Interviewer: The target is a DUF234 domain-containing protein from Actinomycetes, possibly just one domain of it.

Target sequence: MTRGQRHEAELVAGRAERVWKANADTVASQIYGAHFEDLARQWCFEHASPDTLGGVASTVRPTELPCREHRRRHELDVVVTESVSFAADRIPAIGEAKGTEAPVDVAQLERLEHLRGLLPSGKVGALPKLLLFGRSGFSSALARLADRRPDVELVDLGRLYGGA

Starting minibinder: MSRRARRAAVREALAAVYASQERLEELFGEIDELFRRGLDSEESDERVLRLLREFAEEMERNEALREEANRLLAQ

Here is the predicted structure of the unmutated complex.
């Protein structure tokens, strides 16, 4: 590398350092967040019991749901679909995966309840289960609510690792 | 495709995602360490720029692998 190329590399590296330092936490969160979402979908497909899902996982995918109230589309991390004889699909469960350092709280349950209401009515037979996946666990408020709500399932890392 | 064959295909696709994820985490950590220590030589300047290119490439590859895995899960 010539002296001119070395000086140019030093300038580019300095600019890259500033961008990296300003964004590193966000980049890390995106990397870990996307991985956690994939893990949650895999768990639904491979490991979760029919009791947990309210049915059998024929497919598991993310989706976007249009929302007139908020005038935007909401991302939904987990949509479990059960196929019955190819005649009709239903959605026994939906979920959100939070791969952050913070515990999942009641606001995330309220958001997921809102998204449940946006599901196509023709695909909702029984009330879909609400699955909350928390890498860093759940607040005590949310845990207490879930204890009283048979339609709410809380999935922490231990359950992802060895539970159903 | 049978349920067993689908499970195997999903498992293989996710193994590729996990290997890519591990590489991303290693690259992220190495880049972050170099910036934390400070760039003090032509060698460290060149190394971090190479790692940043590798990181960007692996990010693109990781996204493609995740899309394929999710496509298989959605079939």
């Amino acid at each position: 590398m010539t002296r001119g190329q070395r000086h140019e590399a030093e300038l580019v590296a300095g600019r890259a350092e500033r961008v990296w330092k300003a964004n590193a936490d966000t980049v890390a969160s995106q990397i870990y967040g996307a991985h956690f979402e994939d893990l949650a979908r895999q768990w639904c497909f491979e490991h979760a019991s029919p009791d947990t899902l309210g049915g059998v996982a024929s497919t598991v995918r993310p989706t976007e749901l249009p929302c007139r109230e908020h005038r935007r589309r909401h991302e939904l991390d987990v949509v479990v679909t059960e196929s019955v004889s190819f005649a009709a699909d239903r959605i026994p469960a939906i979920g959100e995966a939070k791969g952050t350092e913070a515990p999942v709280d009641v606001a995330q349950l309220e958001r997921l309840e809102h998204l449940r209401g946006l599901l196509p009515s023709g695909k909702v037979g029984a009330l879909p289960k609400l699955l909350l996946f928390g890498r860093s666990g759940f607040s005590s408020a949310l845990a207490r609510l879930a204890d009283r709500r048979p339609d709410v399932e809380l999935v922490d890392l231990g359950r992802l690792y060895g539970g159903a | 495709m049978s349920r067993r064959a689908r499970r195997a295909a999903v498992r293989e696709a996710l193994a590729a995602v996990y290997a890519s994820q591990e590489r991303l985490e290693e690259l992220f950590g190495e880049i972050d360490e170099l910036f934390r220590r400070g760039l003090d030589s032509e060698e460290s300047d060149e190394r971090v720029l190479r790692l940043l290119r590798e990181f960007a490439e692996e990010m693109e590859r990781n996204e493609a692998l995740r899309e394929e895995a999710n496509r298989l899960l959605a079939q």

Designer: All structures and outcomes here come from computation, not from measurement.

Interviewer: What does Gln21Phe/Ala74Arg do to the starting binder?

Designer: Predicted affinity falls sharply. Originally, Gln21 hydrogen-bonds to the backbone of target Ile31 and rests against target His35, while Ala74 touches target Arg61. The mutant cannot be placed reliably, so contacts cannot tell us which swap is responsible. The starting design remains the running best.

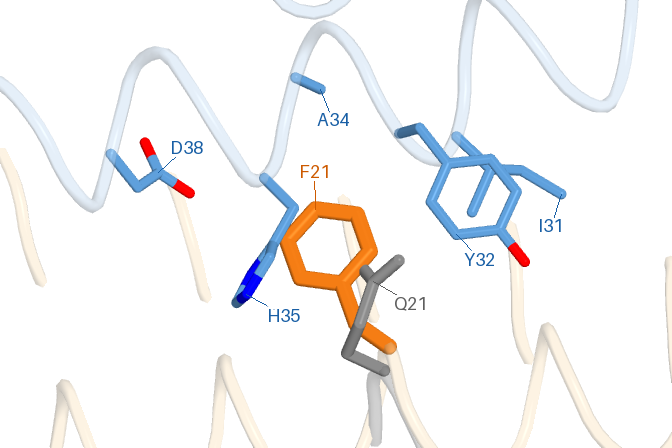
Gln21Phe, overlaid on the earlier design's pose near target Ile31 and His35, with the old side chain gray, the new one orange and target residues blue. Here and below, any dashes link polar atoms that lie close in one sampled model; a bond that most other predictions lack is treated as absent in the text.

Interviewer: And Phe28Tyr/Leu49Asn?

Designer: Binding is much less likely, by the model, and again the pose is uncertain. Phe28 normally sits among target Trp20, Ala24, Val27 and Ala28, and Leu49 against target Ala9, Val12 and Ala13. Both swaps bring polar groups to greasy surfaces, so either could be costly. Neither is kept.

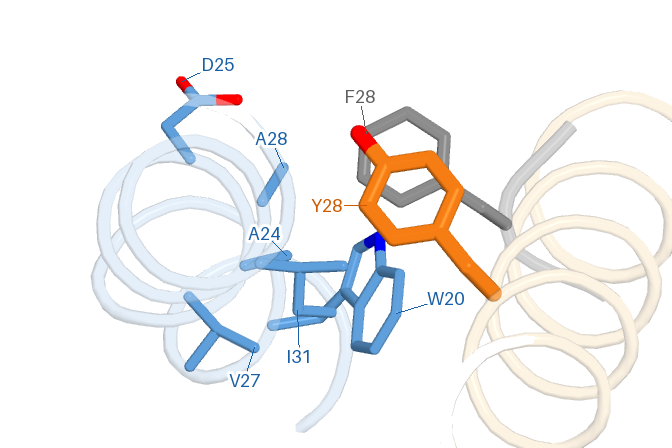
Phe28Tyr beside target Trp20, Ala24, Val27 and Ala28.

Interviewer: How about Glu42Pro/Asp45Thr, near the start of the binder's second helix?

Designer: Predicted affinity is higher, making this the running best. Pro42 retains the contact with target Arg6, and position 45 shifts from target Ala13 to Ala9. Elsewhere, binder Leu39 loosens from target Ala13 and binder Arg66 loses a hydrogen bond. Proline may steady the helix start, or shedding acids near target Glu10 may help, but the effects can't be separated.

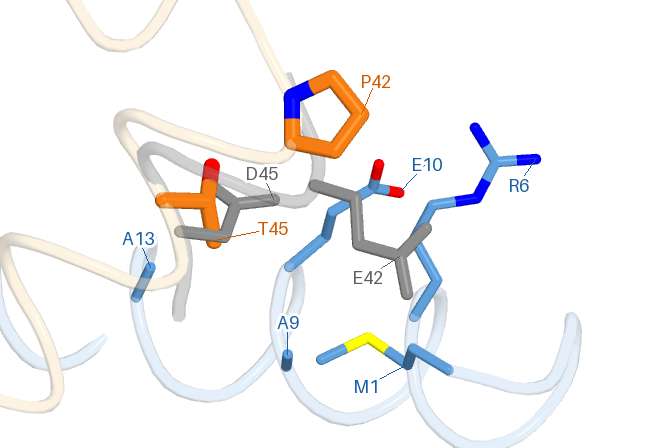
Glu42Pro/Asp45Thr with target Arg6, Ala9, Glu10 and Ala13.

Interviewer: What about Leu14Phe, in the first helix?

Designer: Predicted binding is improved, and the swap joins the running best. Leucine touches target Gln42, whereas phenylalanine reaches Asp38 as well. Binder Leu73 also gains contact with target Arg41. The broader ring probably covers more of the target helix, since even polar side chains offer carbon atoms to lie against.

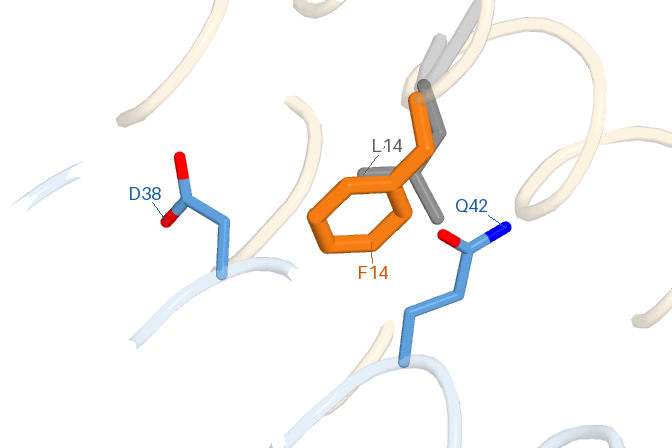
Leu14Phe next to target Asp38 and Gln42.

Interviewer: Where does Glu46Ala/Arg66Leu lead?

Designer: To a large drop in predicted affinity, so it is discarded. Binder Ala46 lets go of target Met1. Leu66 touches target His35 and Asp38 but cannot make arginine's salt bridge with Asp38, and binder Asn70 loses its hydrogen bond to target Arg41. Disrupting that polar network plausibly outweighs removing a positive charge near Arg41, though either swap could contribute.

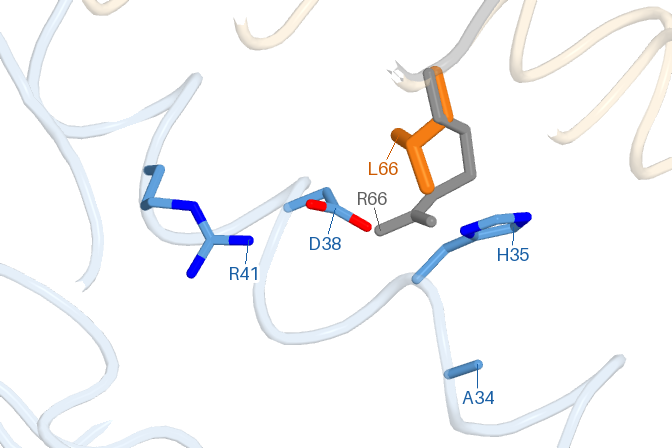
Arg66Leu near target His35, Asp38 and Arg41.

Interviewer: What happens with Glu25Ile?

Designer: Predicted affinity is lower, and the running best stands. Both side chains lie against target Tyr32, and binder Gln21 even gains contact with target Ile31. The contacts don't explain the decline.

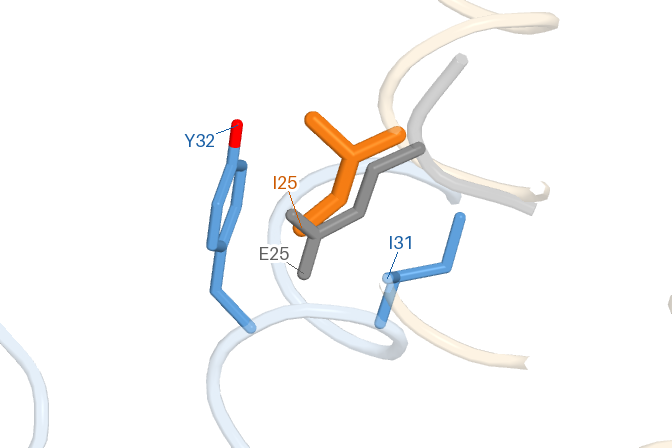
Glu25Ile beside target Ile31 and Tyr32.

Interviewer: And Gln21Met/Leu49Glu?

Designer: Predicted binding is reduced, so neither carries forward. Met21 gives up the backbone hydrogen bond but spreads over target Ile31, Tyr32 and His35. Glu49 loses leucine's hold on target Ala9 and Ala13, while binder Thr45 and Glu46 lose contacts nearby. A charge facing those alanines is my main suspect, although it isn't tested alone.

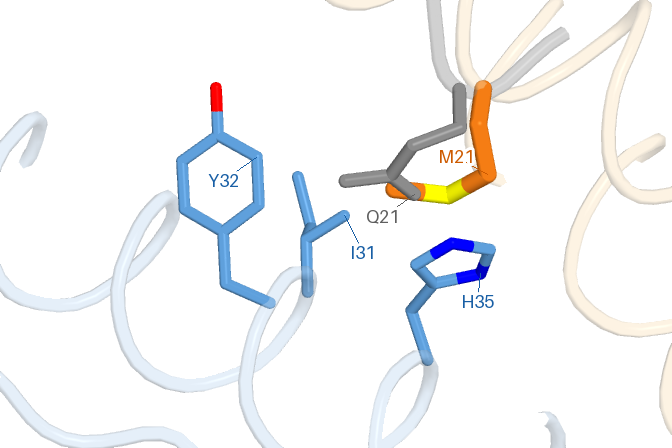
Gln21Met with target Ile31, Tyr32 and His35.

Interviewer: What does Arg7Lys do?

Designer: It is predicted to be tolerated, with no real gain, so Arg7 stays. Lysine leans on target Phe45 as arginine does, suggesting that either long, positive side chain can serve here.

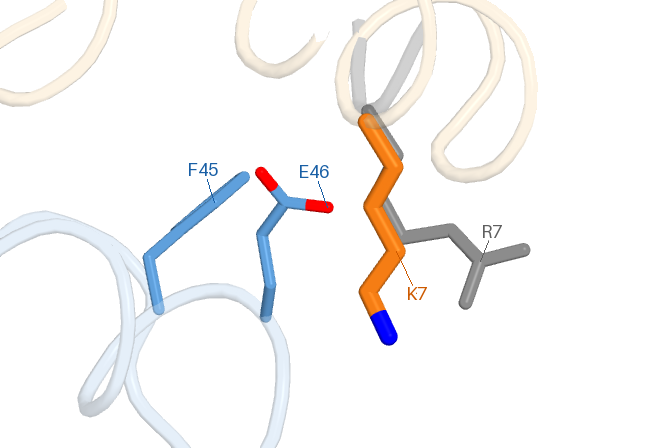
Arg7Lys near target Phe45 and Glu46.

Interviewer: And Tyr18Ala?

Designer: Predicted binding is essentially unchanged, and the running best keeps Tyr18. Tyrosine touches target His35, Leu39 and Gln42 and hydrogen-bonds to Gln42, while alanine makes no lasting contact. Binder Val10 does pick up target Glu46. Evidently a well-connected residue can be dispensable in the model.

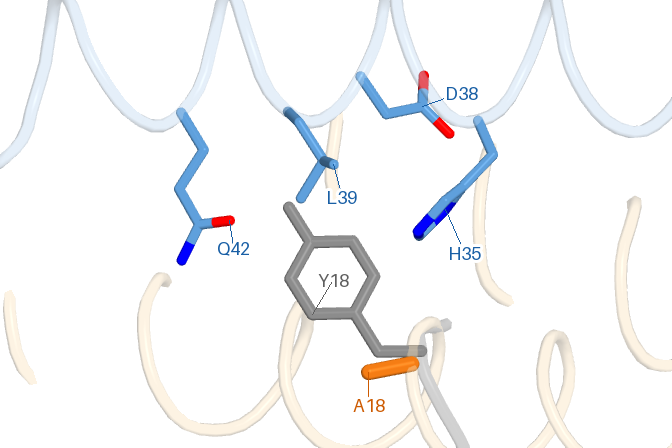
Tyr18Ala facing target His35, Leu39 and Gln42.

Interviewer: How does Arg11Glu/Phe35Leu fare?

Designer: The pair is predicted to be damaging and is dropped. Binder Arg11 forms a salt bridge with target Glu46, so the swap leaves acid facing acid. Leu35 keeps target Glu17 and Trp20 but no longer reaches Ala16. Repulsion and reduced coverage are both plausible causes.

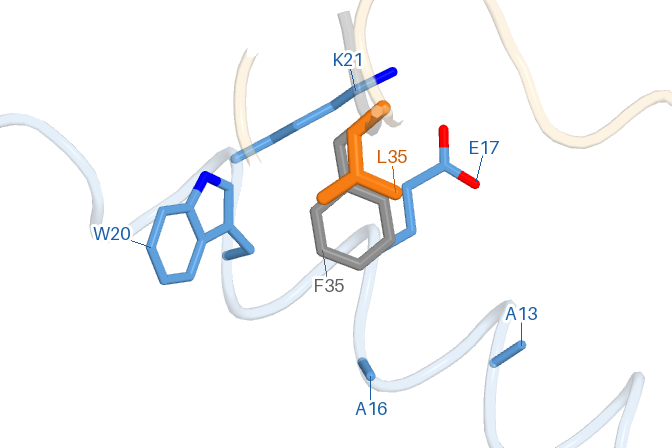
Phe35Leu beside target Ala16, Glu17 and Trp20.

Interviewer: What about Tyr18Asp/Gln21Glu?

Designer: Predicted affinity falls, leaving the running best as it is. Asp18 only grazes target His35 and Leu39. Glu21 still touches His35 but, lacking glutamine's amide, cannot donate a hydrogen bond to the target's Ile31 backbone. Since alanine is tolerated at 18, I suspect that lost bond or the new negative charges near target Asp38, more than the missing ring.

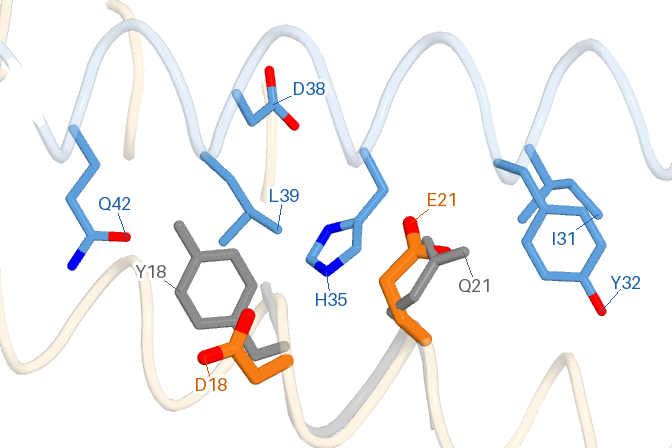
Tyr18Asp/Gln21Glu with target Ile31, His35, Asp38 and Leu39.

Interviewer: And Val10Leu/Leu39Lys?

Designer: This mutant is less likely to bind, by the model, and is set aside. Leu10 meets target Phe45 just as valine does. In the binder's loop, Lys39 contacts target Ala13 more fully and forms a salt bridge with Glu17, but binder Phe35 slips off target Ala16. That loss may matter, though the contacts offer no clear explanation.

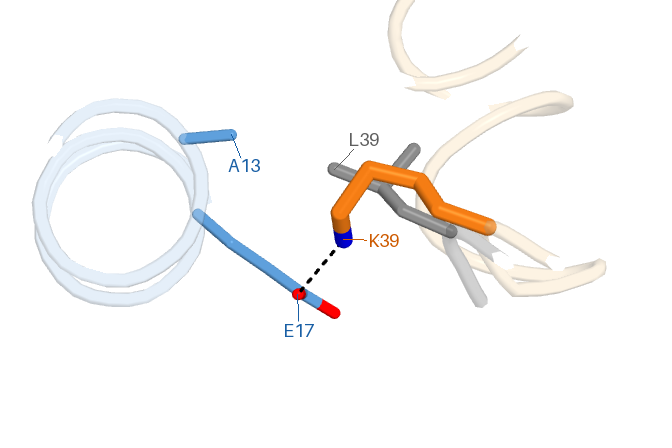
Leu39Lys near target Ala13 and Glu17.

Interviewer: What comes of Arg6Leu/Leu73Phe?

Designer: Predicted affinity is far lower, so both are rejected. Binder Leu6 still touches target Phe45 but loses arginine's hydrogen bond to the target's Ser58 backbone. Phe73 adds target Gln42 to its neighbors Arg41 and Phe45, yet its backbone no longer bonds with target Val60. Together, the swaps seem to detach the binder's ends from the target's strand.

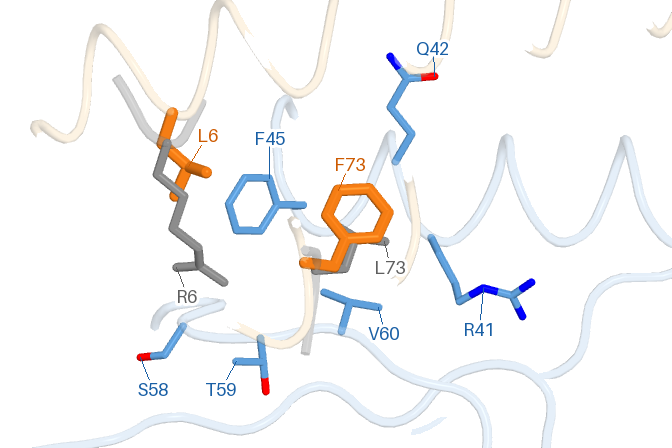
Arg6Leu/Leu73Phe around target Phe45, Ser58 and Val60.

Interviewer: What if two earlier swaps are combined, as Gln21Phe/Glu25Ile?

Designer: Predicted affinity rises, and this becomes the running best. Phe21 trades glutamine's hydrogen bond for a broad contact across target Ile31, Ala34 and His35, while Ile25 stays against target Tyr32. Glu25Ile alone is unfavorable on the same background, so Phe21 makes the difference, perhaps by forming a continuous nonpolar patch with Ile25. Its earlier poor showing may reflect Ala74Arg or the different background.

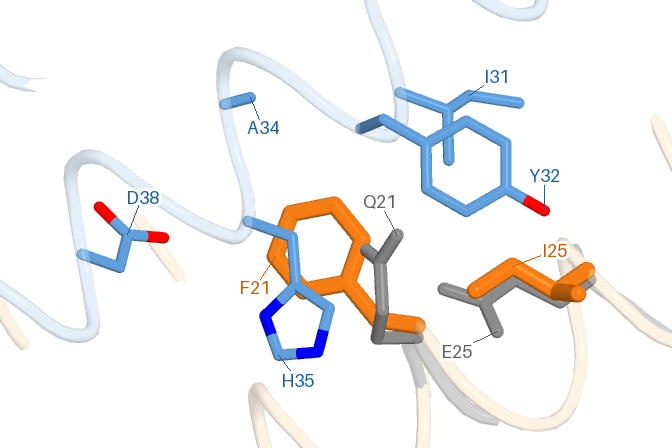
Gln21Phe/Glu25Ile against target Ile31, Tyr32, Ala34 and His35.

Interviewer: And Phe28Tyr/Leu73Tyr?

Designer: Predicted binding is greatly reduced, and neither swap stays. Tyr28 hydrogen-bonds to the backbone of target Ala24 but loses Val27. Tyr73 gives up target Arg41, Phe45 and the Val60 backbone bond, merely brushing Arg61. Binder Arg6 and Tyr18 lose contacts too. A ring may fit poorly at 73, and a hydroxyl at 28, but neither is isolated.

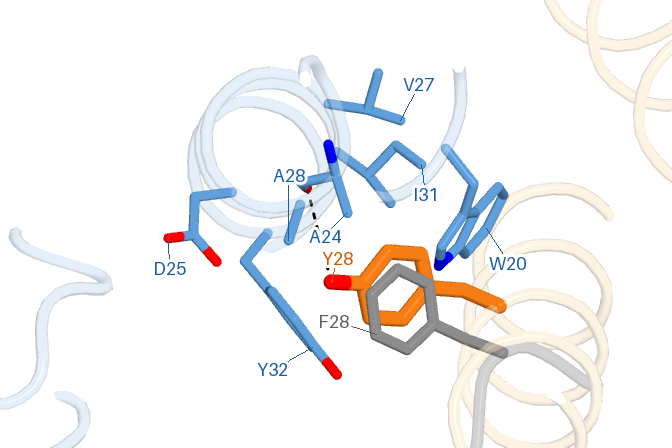
Phe28Tyr among target Trp20, Ala24, Val27 and Ala28.

Interviewer: What about Arg11Ile/Phe21Tyr?

Designer: Predicted affinity is lower, so the running best holds. Ile11 touches target Glu46 without a salt bridge, although binder Arg7 forms one instead while losing its bond to the target's Phe45 backbone. Tyr21 keeps the ring's contacts and adds hydrogen bonds to target Asp38 and the Ala34 and His35 backbone. Those may not repay the cost of taking a hydroxyl out of water, or losing Arg11 may dominate.

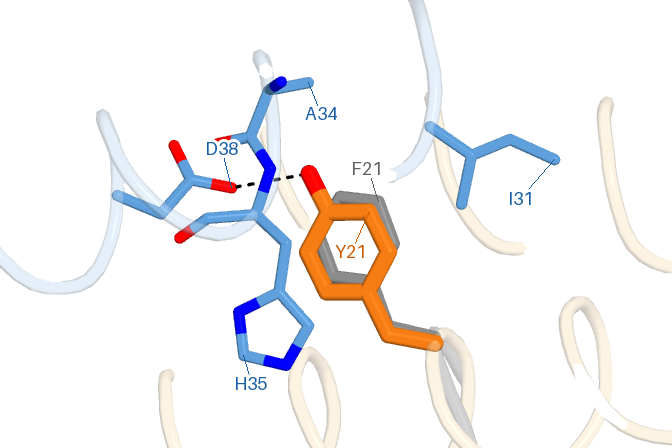
Phe21Tyr with target Ile31, Ala34, His35 and Asp38.

Interviewer: Which design is best overall?

Designer: The one carrying Leu14Phe/Gln21Phe/Glu25Ile/Glu42Pro/Asp45Thr. Its predicted affinity is far higher than the starting binder's, and its interface is modelled with confidence.

Final sequence: MSRRARRAAVREAFAAVYASFERLIELFGEIDELFRRGLDSPESTERVLRLLREFAEEMERNEALREEANRLLAQ

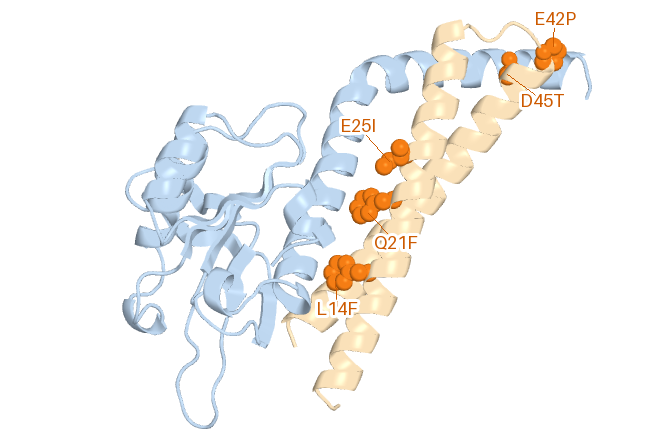
The whole final complex, with the target pale blue, the binder pale orange and the side chains that differ from the start as orange spheres.

Interviewer: So what does this target want from a binder?

Designer: The predictions favor nonpolar coverage of its helices. Binder Phe14 covers target Asp38 and Gln42, and Phe21, alongside Ile25, covers Ile31 through His35. Binder Phe28 and Phe35 gather around target Trp20, supported by Ile31, Leu52 and Phe55, which are never varied. Binder Leu49 meets target Ala9, Val12 and Ala13, with the Pro42 and Thr45 pair favored nearby.

They also favor keeping polar anchors: binder Arg11 to target Glu46, Arg66 to target Asp38, and Arg6 and the Leu73 backbone to the target's strand. Binder position 7 accepts lysine, and 18 accepts alanine.

They disfavor polar side chains at binder positions 28 and 49, acids at 11, 18 and 21, rings at 73, and removing those anchoring arginines, though all these warnings come from paired swaps. A new hydrogen bond or salt bridge does not guarantee higher predicted affinity.